Side-chain changes in a minibinder against ImpM

The target is the type VI secretion system protein ImpM from Variovorax: MHEQTSSLFSGAAPGWLGRLPGMGDFSHRRLPQSFREAWGRWLRAGMARMQQSHPHWPDHYLEAPRWCFVLGNDVVDAQGWVGVIVPSVDEMGRHFPFTLATELGSAESELRGDALARLRHWWVLASRAAREGTREHLDAVRFEVLLHQLFAAGGTEADDSGATLALPVVGQSLWLTDPTAEHGLGMAGQELPQDDQFDALFGCAAGAEAPGPKER

We start from this 65-residue minibinder: MEEIEEVESEEEPLEELKELAGEGNFLPPPRNVRHFIGWSKKSPYIIYIRRLKSGKIRVKAKRKR

Predicted starting complex, target first:
């Protein structure tokens, strides 16, 4: 309860990994090999399985929402992580999700007050960066400029709601479509979502059918 | 074969979540999240929680394949 805030995570520009429409190939910055290997393996396997299980996956994938996430220790590596992930594609049309992430420091089991406000603000900034990177077709150099500008500005929104957020324990992950958690979707469980839960991240929930009547 | 159980409650269904999820190895859903999915390696069930505008909670359990 004493020190929840400034050591929770860095205010510096986050790391990132994946594809954006303005990038010619898969790229990454400021993510350790431990994260990149585990995350990459998870996404490649999940994407491949989703694509095999859902013939209409493209109709759902690019319309899937941005997800905010928190990873407890030992999910992808020894560290905890916070981040955002969006469905994405590069300029050659190769689909692969885009992720921004930063290490989560020592944390209480529950965030509130300024600590929660800082986390929500971080998610807002990371989400804005992903949206602008996609919408403006930024290449890696321009994306880095944007990212450093957003995260250098600092500042946080005040949180007077009394809201709290339970953080995942070791080995667990938490996923939210709404940074304020006021509505939208949420998921949590042991390790990274697999199978149907992976598909749900990208618009291909279990039992999903072909799009409406025009699809037959 | 899948089994679906559906229960409505006026309060947080923590005890029901623990029973359905096994040892309760997942987070309680954030209070304002309308739709929540929980999983655990120790449970044969995936837990679906929907918060209704009435304030009630609808919980559904679906057996893993």

The site runs mainly from target Leu165 to Gln197. The binder's second strand pairs with the target's backbone at Gly186 and Ala188, and the loop before it sets binder Leu27 on a nonpolar patch around target Pro168 and Leu174. Every structure and binding effect here is predicted by computation rather than measured. Each mutant is compared with the parent sequence, meaning the best design so far.

We begin with L14V, S40Y and K60R, and this mutant is predicted to bind more tightly than the parent sequence. In the loop after the binder's pairing strand, Ser40 only grazes target Gln190, whereas Tyr40 rests against Gly189. Binder Trp39 gains a backbone hydrogen bond to target Gln190, while binder Lys41 loses its own, along with its salt bridge to Glu191. A flat ring plausibly suits glycine's exposed backbone, and binder Val14 and Arg60 make little or no contact, but we cannot divide the credit. All three mutations carry forward.

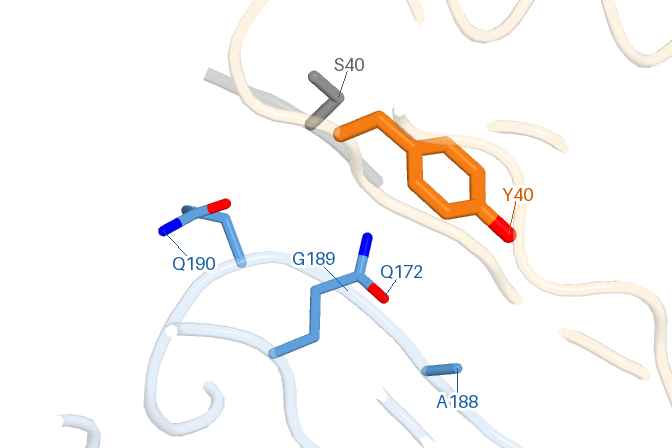
S40Y near target Gly189 and Gln190, with the old side chain gray, the new one orange and target residues blue. Here and below, any dashes link polar atoms that lie close in one sampled model; a bond that most other predictions lack is treated as absent in the text.

With L27A, Y40S and R50M, predicted affinity is severely compromised, and we keep the parent sequence. The mutant has no reliable placement, so we reason from the old contacts. Alanine probably covers little of Leu27's patch, and serine removes the ring from target Gly189. Arg50, in the binder's third strand, has no stable contact to lose.

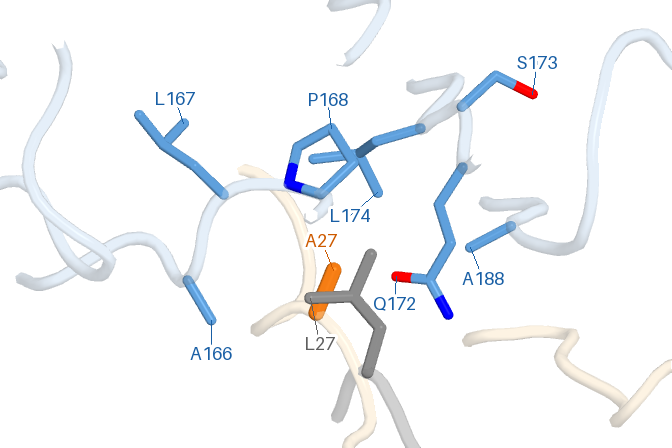
L27A laid onto the parent's pose, near target Pro168, Leu174 and Ala188.

N32Y alone is expected to make a far worse binder, and is dropped. Asn32, in the binder's loop, lies against target Glu182; with tyrosine, no dependable complex emerges. The turn may lack room for a large ring.

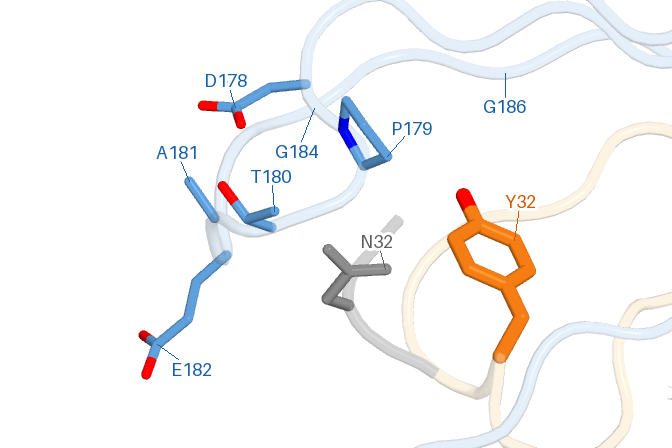
N32Y laid onto the parent's pose, beside target Asp178 through Glu182.

Computed binding strength for K41H is far lower than for the parent sequence, so lysine stays. Both side chains lean on target Gln190 from the binder's loop, and the contacts do not explain the loss.

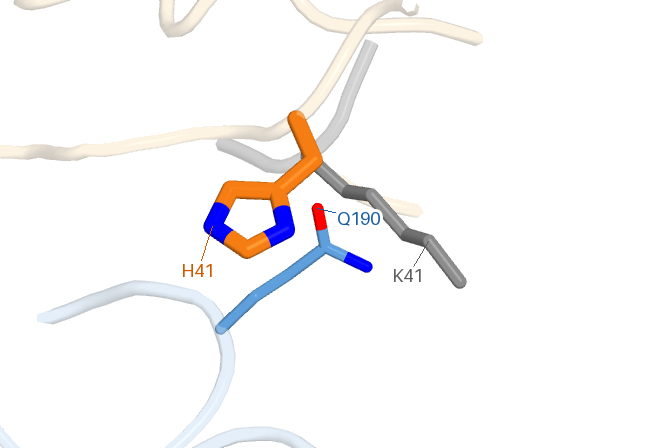
K41H beside target Gln190.

The mutant with N25H, V33Q and Y40M, all in binder loops, is predicted to bind much more loosely and is set aside. His25 keeps the backbone hydrogen bond to target Gln172. Gln33 exchanges valine's nonpolar contact with target Leu185 for hydrogen bonds to the backbone of Ala181, His183 and Gly184. Met40 meets target Gln190 instead of Gly189, and binder Pro30 and Arg34 lose their holds on target Leu176 and Gly184. The new bonds may not repay the lost packing, though no single mutation can be blamed.

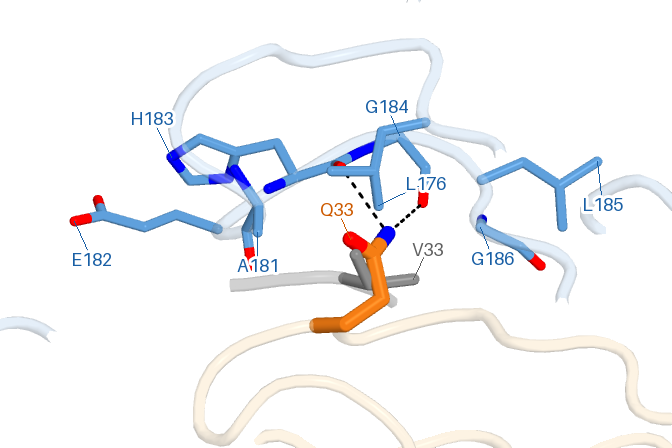
V33Q among target Ala181, His183, Gly184 and Leu185.

For L27I, H35V and G38L, modelled affinity is badly impaired, and the parent sequence stands. No trustworthy arrangement is available to inspect. Isoleucine reshapes the side chain on the nonpolar patch, and valine replaces a histidine lying on target Leu185. Binder Gly38, in the pairing strand, just brushes target Ala188, so leucine might crowd that spot.

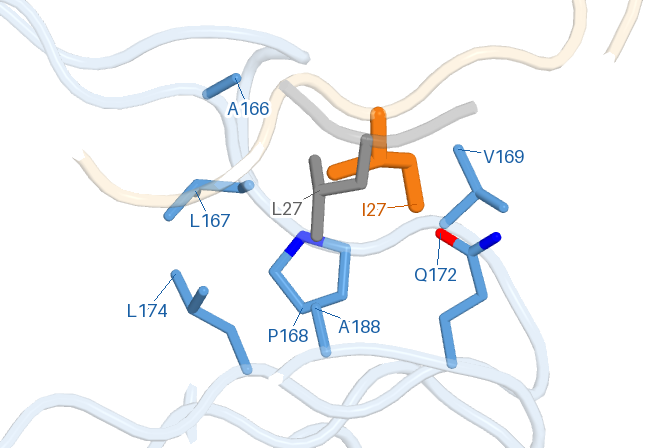
L27I laid onto the parent's pose, near target Pro168 and Leu174.

L27T by itself gives a better predicted binder and becomes the parent sequence. Threonine gives up target Ala166 and Leu167 but retains Pro168, Leu174 and Ala188, and it hydrogen-bonds to Gln172 and the backbone of Val169. Binder His35 gains a backbone bond to target Gly184, while binder Asn25 loses its bond to Gln172. Threonine's methyl and hydroxyl groups appear to serve both the patch and its polar rim.

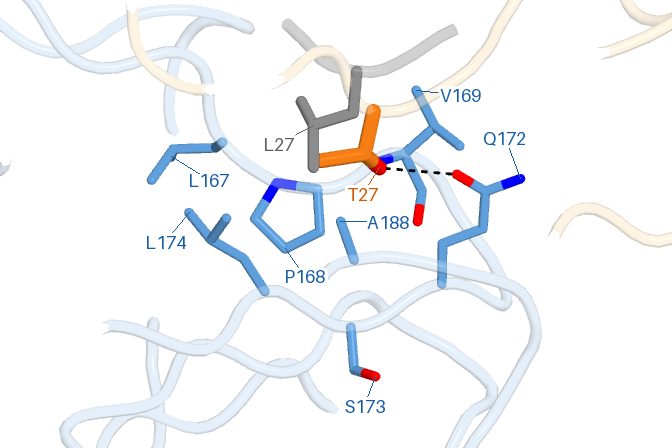
L27T with target Pro168, Val169, Gln172 and Leu174.

Binding strength with V14L, E16L and T27L is computed to be lower, so none is kept. Leu27 regains target Ala166 but forfeits threonine's hydrogen bonds, and binder His35 loses its bond to target Gly184. Those losses may matter, but so may the two mutations in the binder's first helix, although neither steadily touches the target.

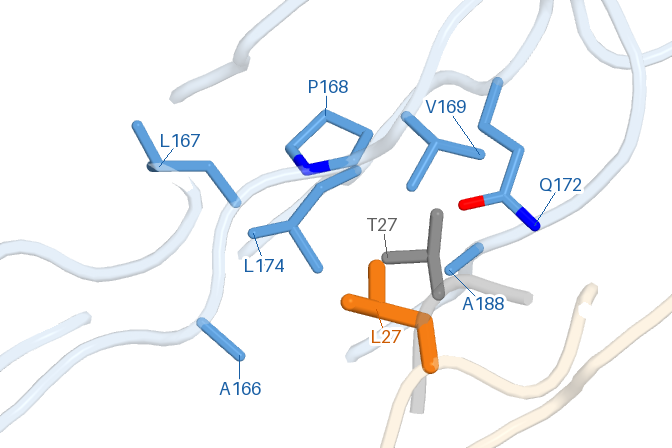
T27L near target Ala166, Pro168, Val169 and Gln172.

I37F is predicted to loosen binding greatly and is discarded. Binder Ile37 sits in the pairing strand, its backbone bonded to target Gly186 and Ala188 and its side chain against Met187. With phenylalanine, the binder cannot be placed with confidence. Branched isoleucine favors strands, and a bulkier ring may disturb the pairing.

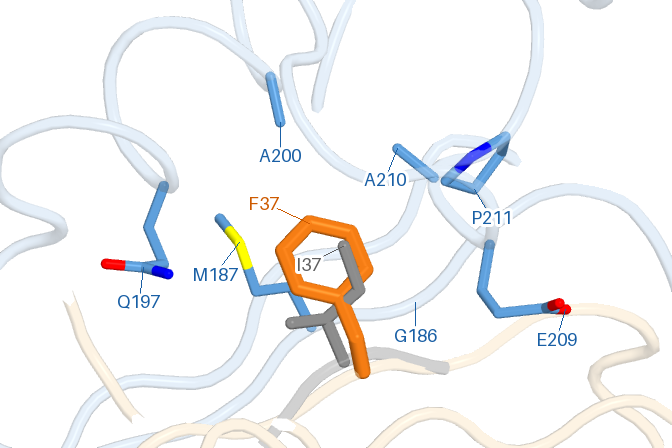
I37F near target Gly186, Met187 and Gln197.

With P13L, E16L and T27L, predicted affinity is improved, and all three enter the parent sequence. Leu27 trades threonine's hydrogen bonds for coverage of target Ala166, Leu167, Pro168, Leu174 and Ala188. Binder Phe36 now reaches target Leu174, and binder Asn32 gains a hydrogen bond to the backbone of target Ala181. Notice that E16L and T27L fare worse when accompanied by V14L instead. The difference lies at binder positions 13 and 14, which make no steady target contact. Replacing proline may settle the helix, but that is an inference.

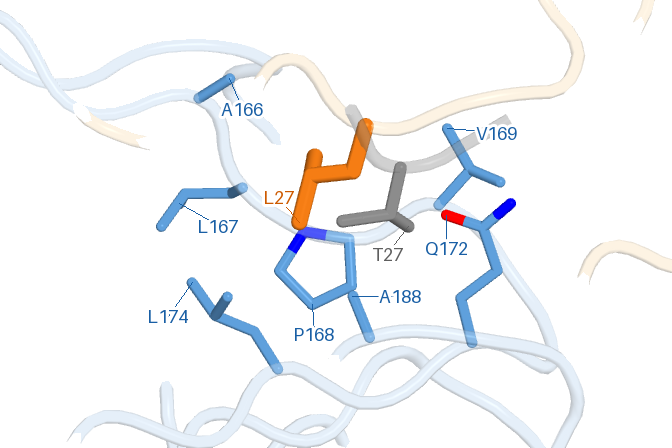
T27L near target Ala166, Leu167, Pro168, Leu174 and Ala188.

L27M is modelled as a worse binder than the parent sequence, so leucine remains. Methionine touches the same target residues, leaving no explanation in the contacts. Its more flexible chain may cost more to hold still.

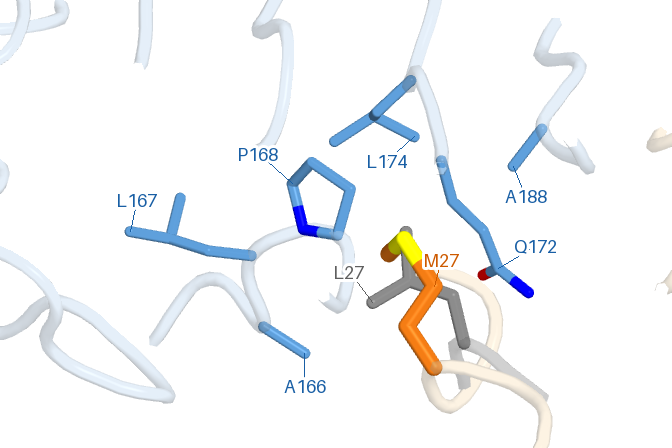
L27M beside target Leu167, Pro168 and Leu174.

Expected binding strength falls with H35Y, F36Y and R60Y, and we leave them behind. On the pairing strand, Tyr35 keeps target Leu185 and adds a backbone bond to Gly184, but Tyr36 loses phenylalanine's contacts with target Leu174 and Met187. Binder position 60 stays out of contact. A hydroxyl may be unwelcome among those nonpolar side chains, though F36Y is not tested alone.

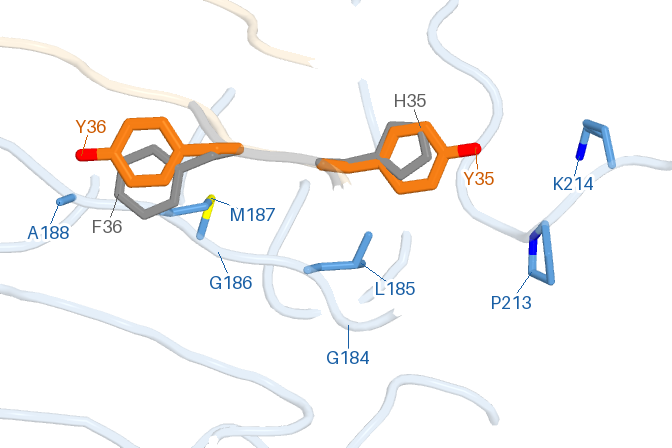
H35Y and F36Y along target Gly184 through Ala188.

Y40D is predicted to bind far more loosely, so tyrosine is retained. Aspartate leaves target Gly189 and only skims Gln190, and binder Arg34 stops resting on target His183. Binder Lys41 recovers its salt bridge to target Glu191, which apparently cannot make up for the missing ring.

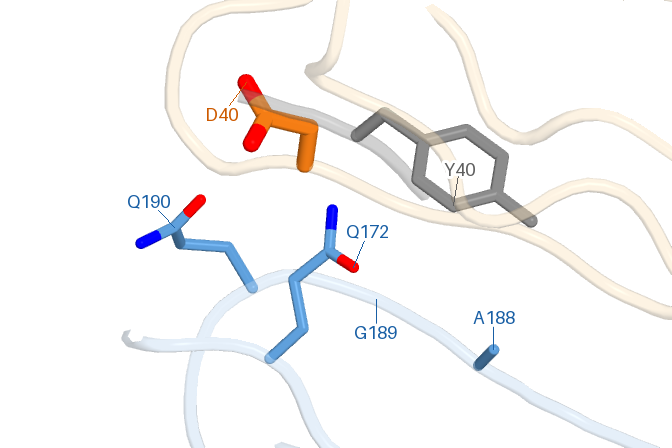
Y40D near target Gly189 and Gln190.

For L27I, F36Y and K42E, computed affinity is reduced, and the parent sequence is unchanged. Ile27 picks up target Gln172 but loses Leu167, and Tyr36 again lets go of target Leu174 and Met187. The charge reversal at binder loop position 42 involves no lasting contact. Poorer nonpolar packing is a plausible cause.

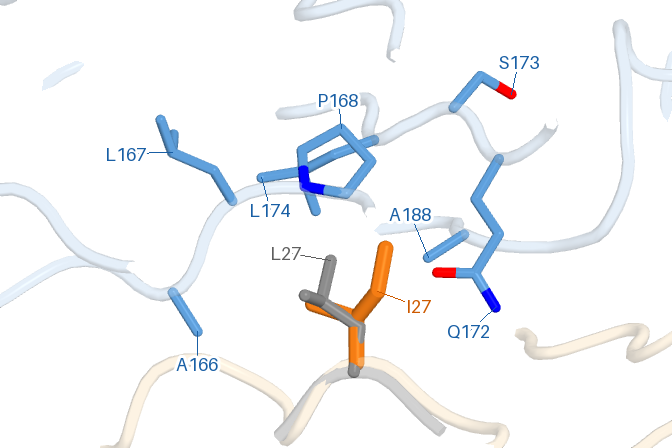
L27I near target Leu167, Gln172 and Leu174.

N32V, R34N and Y40W together make a much worse predicted binder and are not adopted. This mutant finds no convincing position on the target. In the binder's loops, valine cannot supply Asn32's side-chain hydrogen bonds to the backbone of target Asp178, Pro179 and Ala181. Asparagine may not reach target His183 as Arg34 does, and tryptophan may fit Gly189 less well than tyrosine.

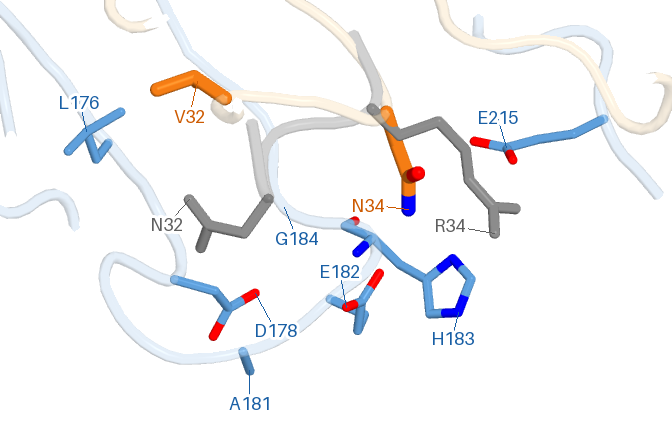
N32V and R34N laid onto the parent's pose, near target Asp178, Ala181 and His183.

The best design overall carries P13L, L14V, E16L, S40Y and K60R, and is predicted to bind far better than the start, with a confidently modelled interface: MEEIEEVESEEELVELLKELAGEGNFLPPPRNVRHFIGWYKKSPYIIYIRRLKSGKIRVRAKRKR

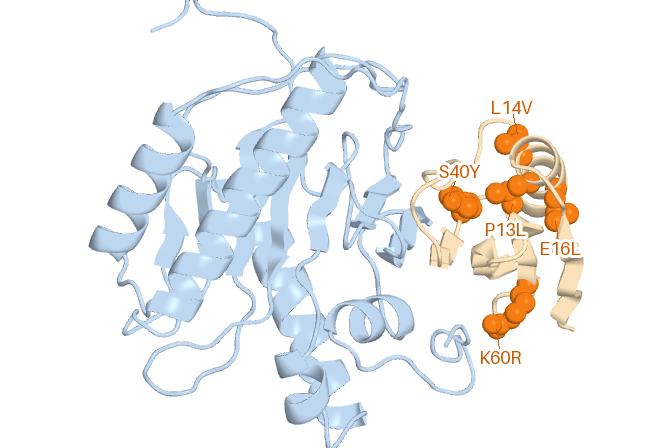
The final complex, with the target pale blue, the binder pale orange and side chains that differ from the start as orange spheres.

So what does this target want? The predictions favor a binder strand paired with target Gly186 through Gln190, carrying nonpolar Phe36, branched Ile37 and a broad Trp39, which reaches target Pro193 and Gln197 but is never varied. At binder position 27, they favor leucine to cover the nonpolar patch or threonine to bond with its rim. Elsewhere in the binder's loops, they favor a small hydrogen-bond donor at 32, tyrosine at 40 and lysine at 41, with less direct support for Val33 and Arg34.

They weigh against methionine at 27, tyrosine at 32, phenylalanine at 37, aspartate at 40 and histidine at 41, and more tentatively against tyrosine at 36. They also respond to changes in the binder's first helix, so judge each interface side chain together with the scaffold that holds it.